# Reading the interface of a minibinder against a Drosophila cubilin CUB domain

The starting design is a 66-residue, three-helix minibinder that rests its first two helices against a CUB domain of the Drosophila melanogaster cubilin homolog.

Target sequence: CGGHIHASSGELTSPEYPANYSAGLDCDWHLTGTIDHLLEIQVENFELEQSPNCSADYLEVRNGGGTDSPLIGRFCGRDIPARIPGFSHEMRLILHTDSAINGRGFRLRWRIF

Starting binder: SADFILRKLIARLEEATDTASDRELLEYAEWVEANFKAMGMEEQAAQFRKASKKFIKRSRARKARQ

Predicted structure:
């Protein structure tokens, strides 16, 4: 799971969605759109195992293509905005799961604007 | 440039006033402002907040006539 995707729009799901995701995932998506456009994520479904400070299962979203790019947010449970704007033509999304109790995961759409 | 990003996000918010609920607009505006601040872009955060208040107020006034 993961990869570098060059496109103007797309869809991302947790592995096996709409079935529950597995423990022990480390998915890493690097999204690259068009240089004079920004990216935006629309969250359609989101359910990860809730944990203190999202320390077990989480989706991490960063503004830019690097793993050290500025953090936009780190999300778990069902607590995530319906839309997440980016601040460049690239975004990084990281799914980490290490909980024995797994949720349904997520379905996201993304596009340039 | 920081000005380019600000203009794009302001335009996106203005566009969203035609289709999004008040709750969605407020949530979006708060997220954008907070992220500008987290990146140290305080001037852009302030300019975005000013523009977002105008657009949200306009959207509420339009909906109140329905």
């Amino acid at each position: 799971c993961g990869g570098h995707i060059h496109a103007s729009s797309g869809e991302l799901t947790s592995p096996e969605y709409p079935a529950n995701y597995s423990a022990g995932l480390d998915c890493d998506w690097h999204l690259t759109g068009t240089i004079d456009h920004l990216l935006e994520i629309q969250v359609e479904n989101f359910e990860l195992e809730q944990s203190p400070n999202c320390s077990a299962d989480y989706l991490e979203v960063r503004n830019g293509g690097g793993t050290d790019s500025p953090l936009i947010g780190r999300f778990c449970g069902r607590d995530i905005p319906a839309r997440i704007p980016g601040f460049s033509h690239e975004m990084r999304l990281i799914l980490h799961t290490d909980s024995a109790i797994n949720g349904r995961g997520f379905r996201l759409r993304w596009r340039i604007f | 440039s920081a000005d380019f990003i600000l203009r794009k996000l302001i335009a996106r918010l203005e566009e969203a006033t035609d289709t999004a609920s008040d709750r969605e607009l407020l949530e979006y505006a708060e997220w954008v402002e907070a992220n500008f601040k987290a990146m140290g872009m305080e001037e852009q955060a302030a300019q975005f907040r000013k523009a977002s208040k105008k657009f949200i107020k306009r959207s509420r006034a339009r909906k109140a006539r329905q």

All structures here are computer models, and the effects on binding are predicted from them, not measured.

On binder helix 1, Ile5, Lys8 and Leu9 cover a hydrophobic patch formed by target Leu38, Pro85, Phe87 and Phe113, while binder Arg12 forms a salt bridge with target Glu40. On helix 2, Tyr28 hydrogen-bonds to the same glutamate, and Trp31 lies against target Ile72, Gly73, Phe75 and Pro81. Binder Val32, Asn35, Phe36 and Met39 gather around target Phe87.

Each mutant is built on the best design so far, called the reference, and compared with it. Mutations are always in the binder, and target residues are labelled as such.

## 1. Ile5Phe and Arg12Lys

Ile5Phe with Arg12Lys makes predicted affinity fall sharply. Ile5 normally sits against target Leu38 and Phe87, where a phenyl ring may be too bulky. Lysine keeps the charge of Arg12 but offers target Glu40 fewer hydrogen-bonding options. The mutant cannot be placed reliably on the target, so both explanations are guesses.

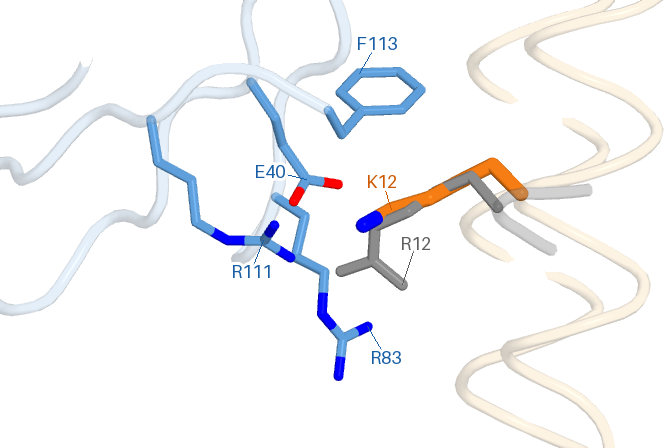
Arg12Lys near target Glu40, Arg83, Arg111 and Phe113, with the old side chain gray, the new one orange and target residues blue. Here and below, any dashes link polar atoms that lie close in one sampled model; the description keeps to bonds found in a majority of the models.

## 2. Tyr28Leu and Phe36Met

With Tyr28Leu and Phe36Met, predicted affinity holds about level, and the reference stays. Leu28 still touches target Pro85 but gives up the hydrogen bond to target Glu40 and the packing against target Arg83. Met36 takes over the contact with target Phe87. Arg12 also settles against target Glu40, which may offset the losses.

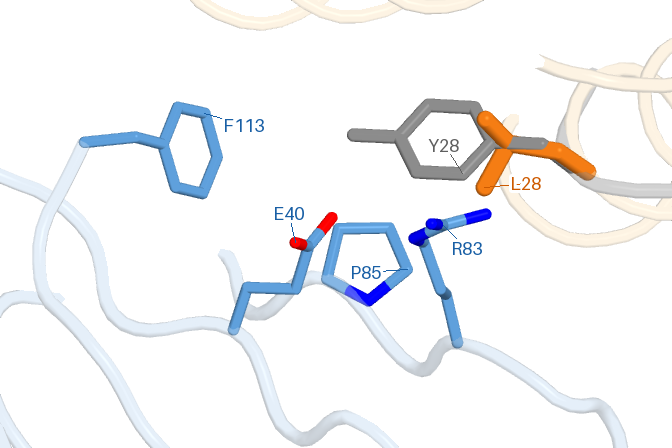
Tyr28Leu beside target Glu40, Arg83, Pro85 and Phe113.

## 3. Lys8Phe and Met39Asp

The modelled interface deteriorates badly under Lys8Phe and Met39Asp, and no dependable binding mode emerges. In the reference, Lys8 lies along target Leu38 and Phe113 and hydrogen-bonds to the latter's backbone, which a phenyl ring cannot do. Aspartate would put a charge where Met39 meets target Phe87. Either could be costly.

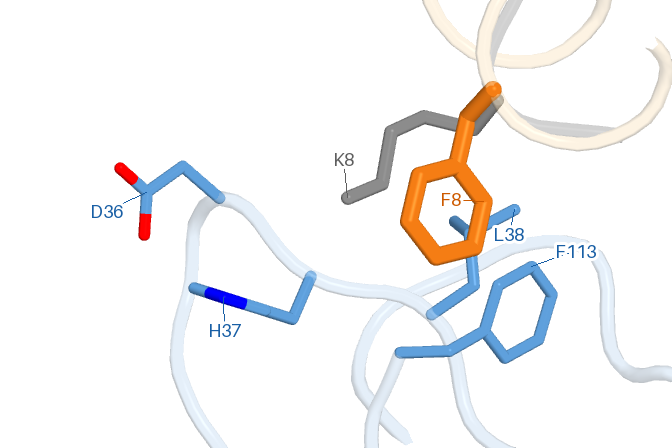
Lys8Phe, overlaid on the reference pose, with target Asp36, His37, Leu38 and Phe113.

## 4. Ile5Phe and Arg12Tyr

Pairing Ile5Phe with Arg12Tyr lowers predicted affinity and leaves the binder's placement uncertain. Tyrosine cannot reproduce the salt bridge to target Glu40. However, this mutant shares Phe5 with the first, so crowding near target Leu38 and Phe87 is also a candidate.

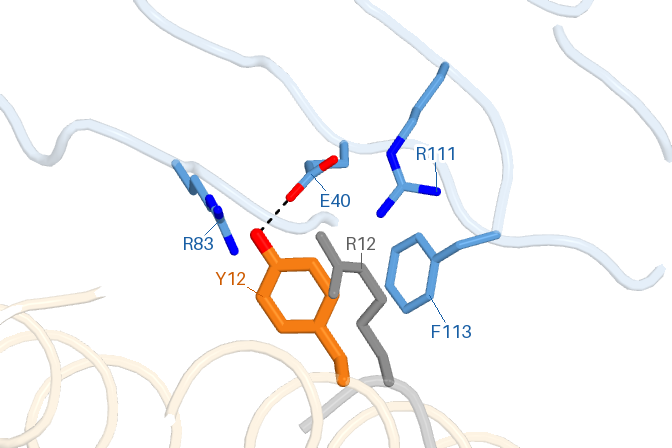
Arg12Tyr among target Glu40, Arg83, Arg111 and Phe113.

## 5. Leu9Pro and Arg12Leu

Leu9Pro plus Arg12Leu brings a steep fall in predicted affinity, with no trustworthy complex to inspect. Leu9 had touched target Leu38, Pro85, Phe87 and Phe113. Proline lacks the backbone NH that a helix needs and probably distorts this stretch, while leucine at 12 removes the charge facing target Glu40.

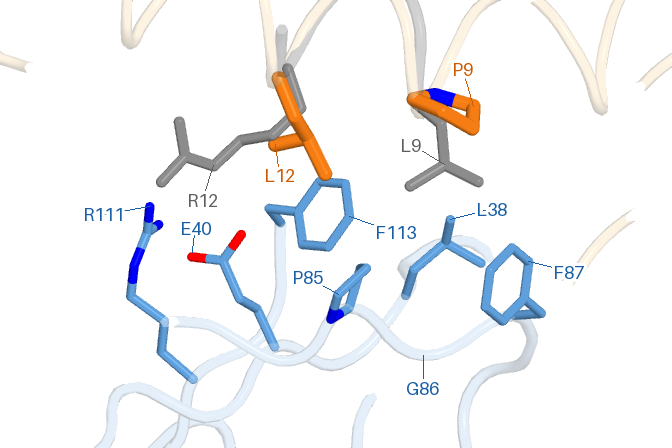
Leu9Pro and Arg12Leu, overlaid on the reference pose, near target Leu38, Glu40, Pro85, Phe87 and Phe113.

## 6. Glu27Gln and Phe36Leu

Glu27Gln and Phe36Leu leave predicted affinity essentially unchanged and are not kept. Gln27 reaches target Pro81, whereas the glutamate had no steady partner, and Leu36 still meets target Phe87. Elsewhere, Leu9 loses target Phe113 and Val32 loses target Phe87. Together with mutant 2, this suggests that position 36 need not be aromatic in this background.

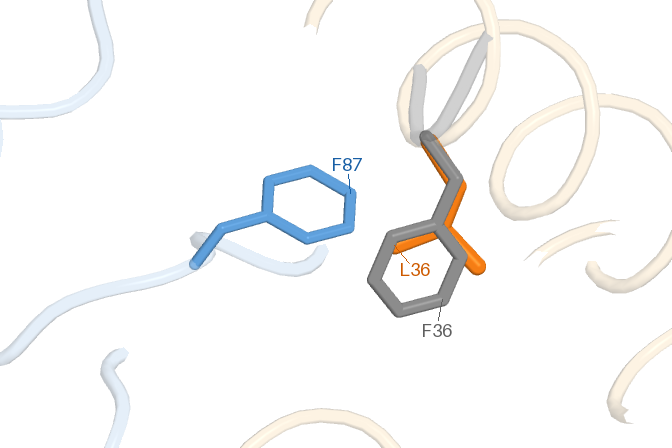
Phe36Leu next to target Phe87.

## 7. Tyr28His and Asn35Tyr

Predicted affinity falls with Tyr28His and Asn35Tyr. Histidine is shorter than Tyr28 and may not reach target Glu40, while a tyrosine ring may not fit where Asn35 meets target Ile72 and Phe87. The modelled position is too uncertain to check either idea.

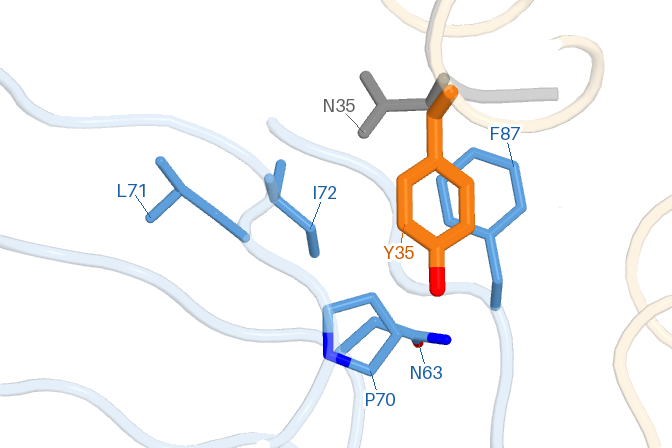
Asn35Tyr, overlaid on the reference pose, with target Asn63, Ile72 and Phe87.

## 8. Arg12Glu and Phe55Leu

After Arg12Glu and Phe55Leu, predicted affinity is about the same, so the reference stands. Arg12 pairs with target Glu40 but sits near the positive target residues Arg83 and Arg111. Glu12 reverses the arrangement, pairing with target Arg111 while lying near target Glu40, and it still packs against target Phe113. This patch of mixed charge apparently offers a partner to either sign. Position 55, on helix 3, has no steady target contact before or after.

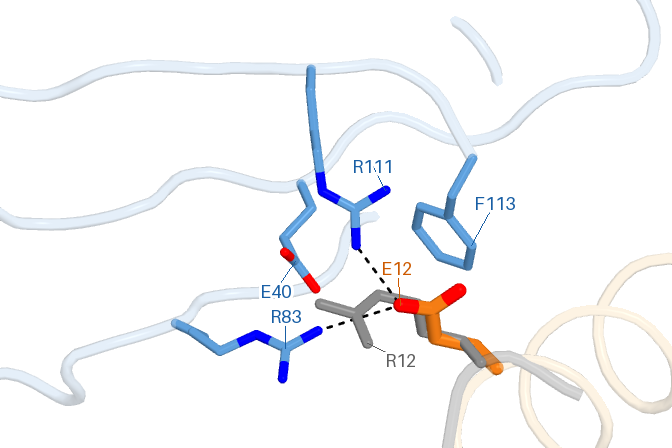
Arg12Glu with target Glu40, Arg83, Arg111 and Phe113.

## 9. Trp31Ile and Val32Thr

Trp31Ile with Val32Thr makes predicted affinity rise sharply, and this mutant becomes the reference. The tryptophan had spread across target Ile72, Gly73, Phe75 and Pro81, whereas Ile31 touches only target Ile72. Thr32 keeps the valine's contact with target Phe87 but not with target Pro85. Glu24 now meets target Ala82, and Ile5 and Leu9 leave target Leu38.

These contacts alone do not explain the gain. Removing the bulky indole may let the helices seat more comfortably, but neither mutation is tested by itself.

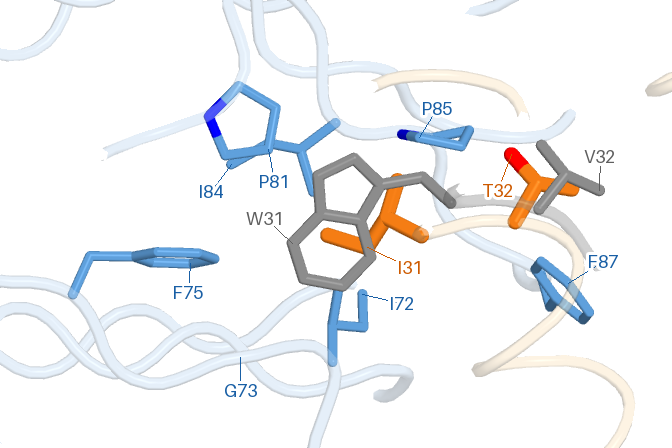
Trp31Ile and Val32Thr facing target Ile72, Phe75, Pro81, Pro85 and Phe87.

## 10. Lys8Ile and Asn35Arg

Lys8Ile and Asn35Arg cause a large drop in predicted affinity, and the binder finds no convincing placement. As in mutant 3, position 8 loses the amine that can bond to the backbone of target Phe113. Arginine at 35 would also bring a long, charged side chain up to hydrophobic target Ile72 and Phe87.

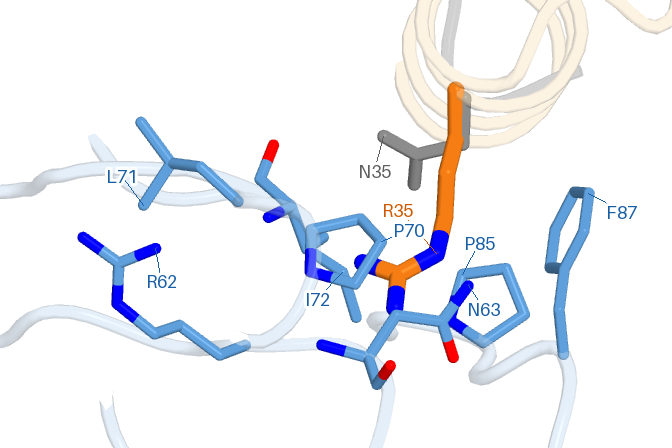
Asn35Arg, overlaid on the reference pose, near target Arg62, Asn63, Ile72 and Phe87.

## 11. Arg12Lys and Phe36Leu

When Arg12Lys is combined with Phe36Leu, the modelled interface deteriorates severely. Yet Lys12 retains the salt bridge to target Glu40, and Leu36 stays on target Phe87. Leu9 loses target Phe113, while Asn35 gains a hydrogen bond to the backbone of target Ile72. Such modest shifts hardly account for the result. Leu36 is tolerated in mutant 6, which casts suspicion on the lysine, although the background has since changed.

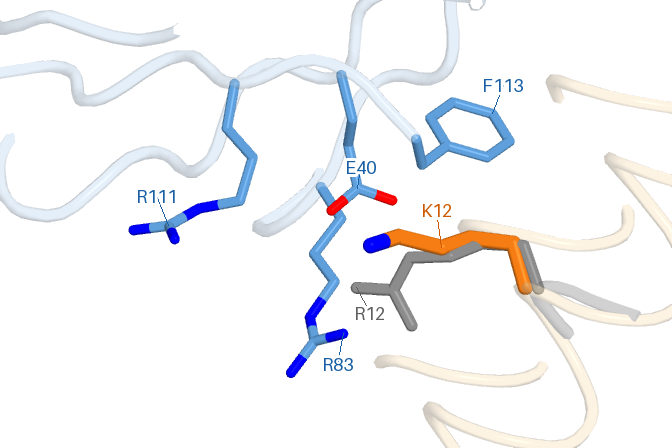
Arg12Lys alongside target Glu40, Arg83, Arg111 and Phe113.

## 12. Leu13Phe

Leu13Phe improves the modelled interface and is carried forward. Neither side chain makes steady contact with the target, but binder Thr19 gains a hydrogen bond to target Arg83. The effect is presumably indirect, perhaps through altered packing within the binder that adjusts the end of helix 1 and the following loop.

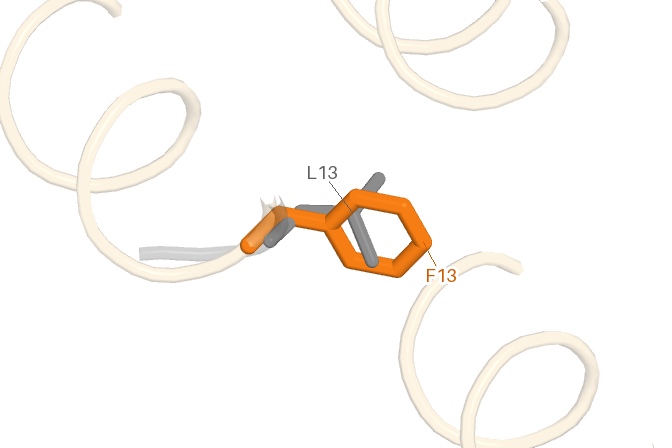
Leu13Phe, with no target residue near enough to draw.

## 13. Ile5Trp

On its own, Ile5Trp sends predicted affinity far down. Ile5 packs against target Phe87, whereas the much larger tryptophan only grazes target Leu38 and Phe87. On helix 2, Ile31 moves from target Ile72 to target Pro81 and Pro85. Taken with the Phe5 mutants, this suggests that position 5 accommodates aromatic rings poorly.

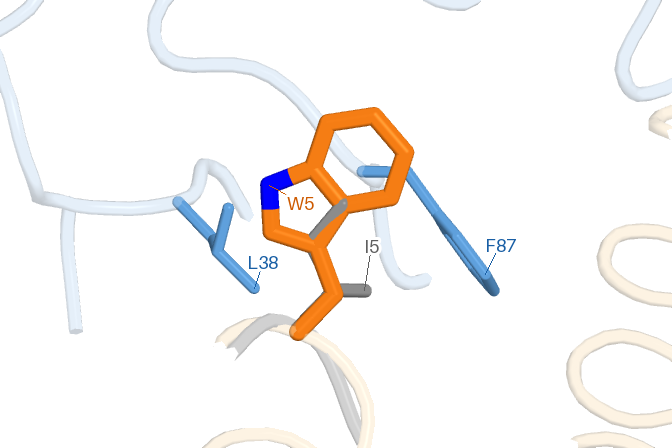
Ile5Trp beside target Leu38 and Phe87.

## 14. Thr32Gln

Predicted affinity falls a long way with Thr32Gln. The side chain trades target Phe87 for target Pro85, whose backbone gains a hydrogen bond from Asn35. Ile31 again leaves target Ile72 for target Pro81 and Pro85. A plausible cost is that glutamine pushes its amide onto a nonpolar surface, shedding water without finding a hydrogen-bond partner.

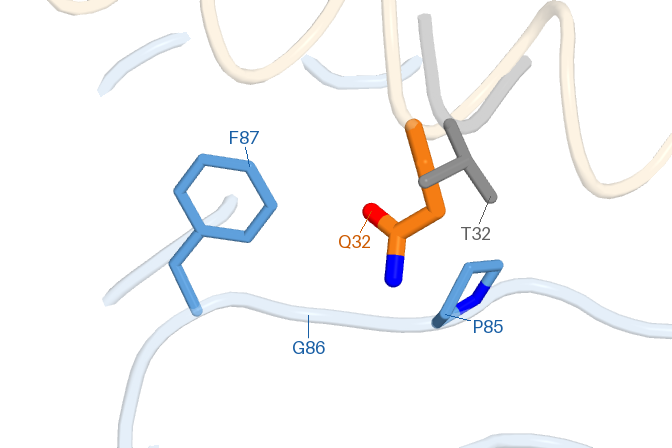
Thr32Gln by target Pro85, Gly86 and Phe87.

## 15. Ala20Asp and Thr32Tyr

With Ala20Asp and Thr32Tyr, the modelled interface deteriorates greatly. In the binder's loop, Asp20 forms a salt bridge with target Arg83, which alanine only brushed. Tyr32 shifts from target Phe87 to target Pro85, and Tyr28 loses its contact with that proline. Glu24 also leaves target Ala82. The rigid new ring may displace helix 2 enough to outweigh the added ion pair.

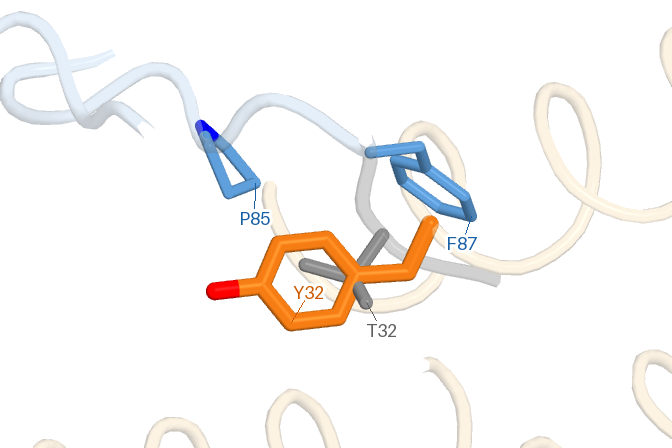
Thr32Tyr with target Pro85 and Phe87.

## 16. Glu15Lys and Thr32Ser

Glu15Lys and Thr32Ser make little difference to predicted affinity, and neither is retained. Position 15 has no steady target partner with either charge. Ser32 only skims target Pro85 and Phe87, so the threonine's firmer contact with that phenylalanine appears dispensable.

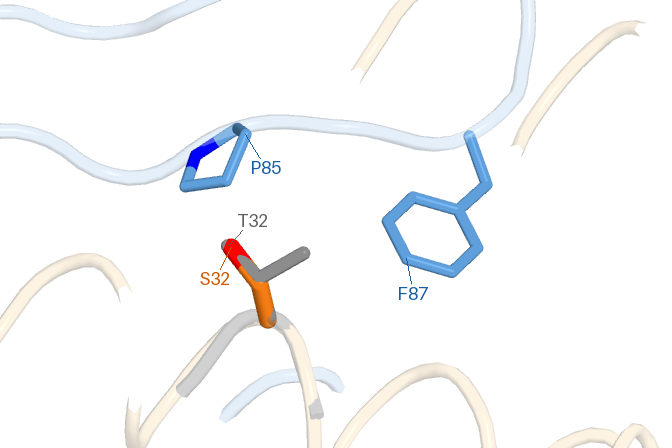
Thr32Ser near target Pro85 and Phe87.

## 17. Leu9Ser and Thr32Met

Predicted affinity rises with Leu9Ser and Thr32Met, and both enter the reference. Leu9 had packed against target Pro85, Phe87 and Phe113, and serine makes only light contact with the two rings. Met32 moves from target Phe87 onto target Pro85. Ile31 swaps target Ile72 for target Pro81 and Pro85, and Glu24 gains a salt bridge to target Arg83.

The rearrangement resembles that of Thr32Gln, so it cannot explain the gain by itself. Nonpolar, flexible methionine probably suits the proline surface better than an amide or a stiff ring does. The smaller Ser9 may also make room for it, and the two contributions cannot be separated.

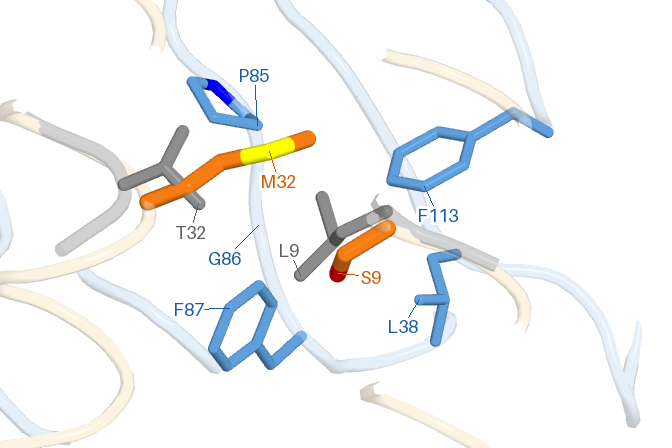
Leu9Ser and Thr32Met with target Leu38, Pro85, Phe87 and Phe113.

## 18. Arg12His and Asn35Ser

Arg12His together with Asn35Ser cuts predicted affinity heavily. His12 still touches target Phe113, but its link to target Glu40 is a hydrogen bond in place of a salt bridge. Ser35 stays against target Phe87 without the asparagine's bond to the backbone of target Pro85. Glu24 also loses target Ala82 and Arg83. The polar losses on both helices probably outweigh a new contact between Met32 and target Phe87.

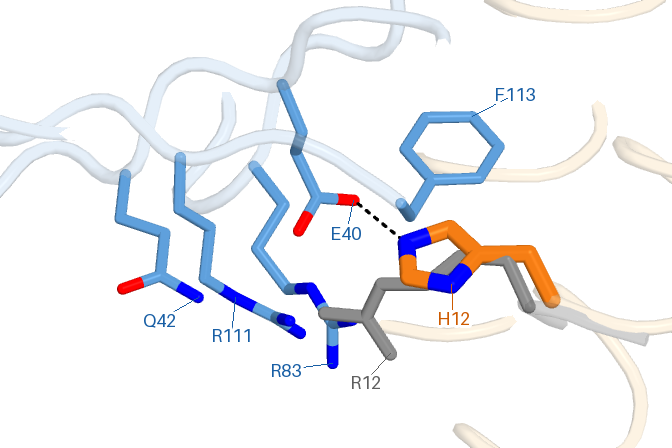
Arg12His among target Glu40, Gln42, Arg83, Arg111 and Phe113.

## 19. Glu24Tyr and Ile31Tyr

Glu24Tyr and Ile31Tyr produce a major fall in predicted affinity, with no well-defined complex. Tyrosine at 24 cannot keep the salt bridge to target Arg83. At 31 it returns a large aromatic to the spot where isoleucine fits against target Pro81 and Pro85. Crowding there would agree with mutant 9, though position 31 is never changed alone.

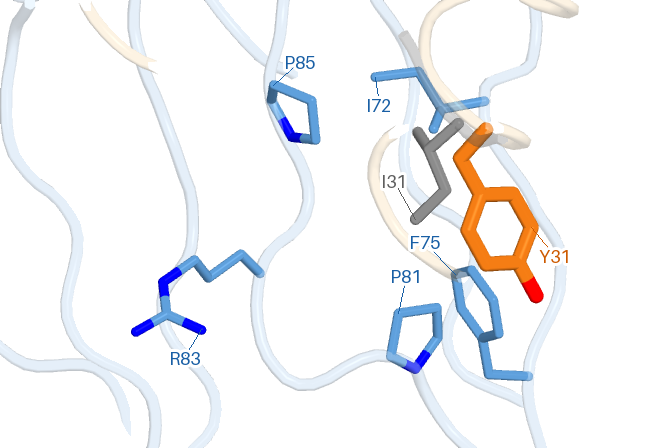
Ile31Tyr, overlaid on the reference pose, with target Ile72, Phe75, Pro81, Arg83 and Pro85.

## The resulting design and what the target favors

The best design is mutant 17, which differs from the start by Leu9Ser, Leu13Phe, Trp31Ile and Val32Met. Its predicted affinity is far higher than the starting design's, and its interface is modelled with confidence.

Final binder: SADFILRKSIARFEEATDTASDRELLEYAEIMEANFKAMGMEEQAAQFRKASKKFIKRSRARKARQ

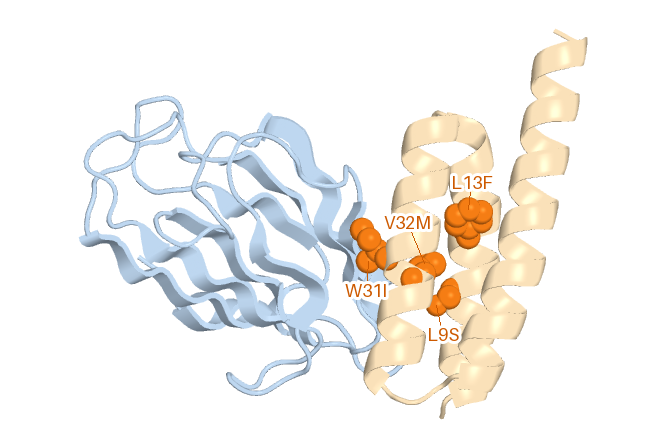
The whole final complex, with the target pale blue, the binder pale orange and side chains that differ from the start as orange spheres.

The predictions favor mostly nonpolar cover for target Pro81, Pro85 and Phe87. Binder Ile31 and Met32 take the prolines, with Met32 tested only alongside the small Ser9. Ile5, Phe36 and Met39 surround the phenylalanine. Away from the contact surface, phenylalanine is preferred to leucine at 13.

Around that core, the models favor polar side chains with enough reach to meet their partners. Lys8 and Asn35 bond to the backbone of target Phe113 and Pro85, respectively. Arg12 and Tyr28 engage target Glu40, Glu24 pairs with target Arg83, and Glu15 with target Arg111. Some of these look negotiable, since Glu12, Lys15 and Leu28 each appear in a neutral mutant of an earlier reference.

The clearest things to avoid are tryptophan at 5 and glutamine at 32, each of which sharply lowers predicted affinity alone. With less certainty, paired mutations argue against phenylalanine at 5, hydrophobic replacements for Lys8, proline at 9, lysine or uncharged residues at 12, bulky aromatics at 31 or 32, replacing Asn35, and aspartate at 39.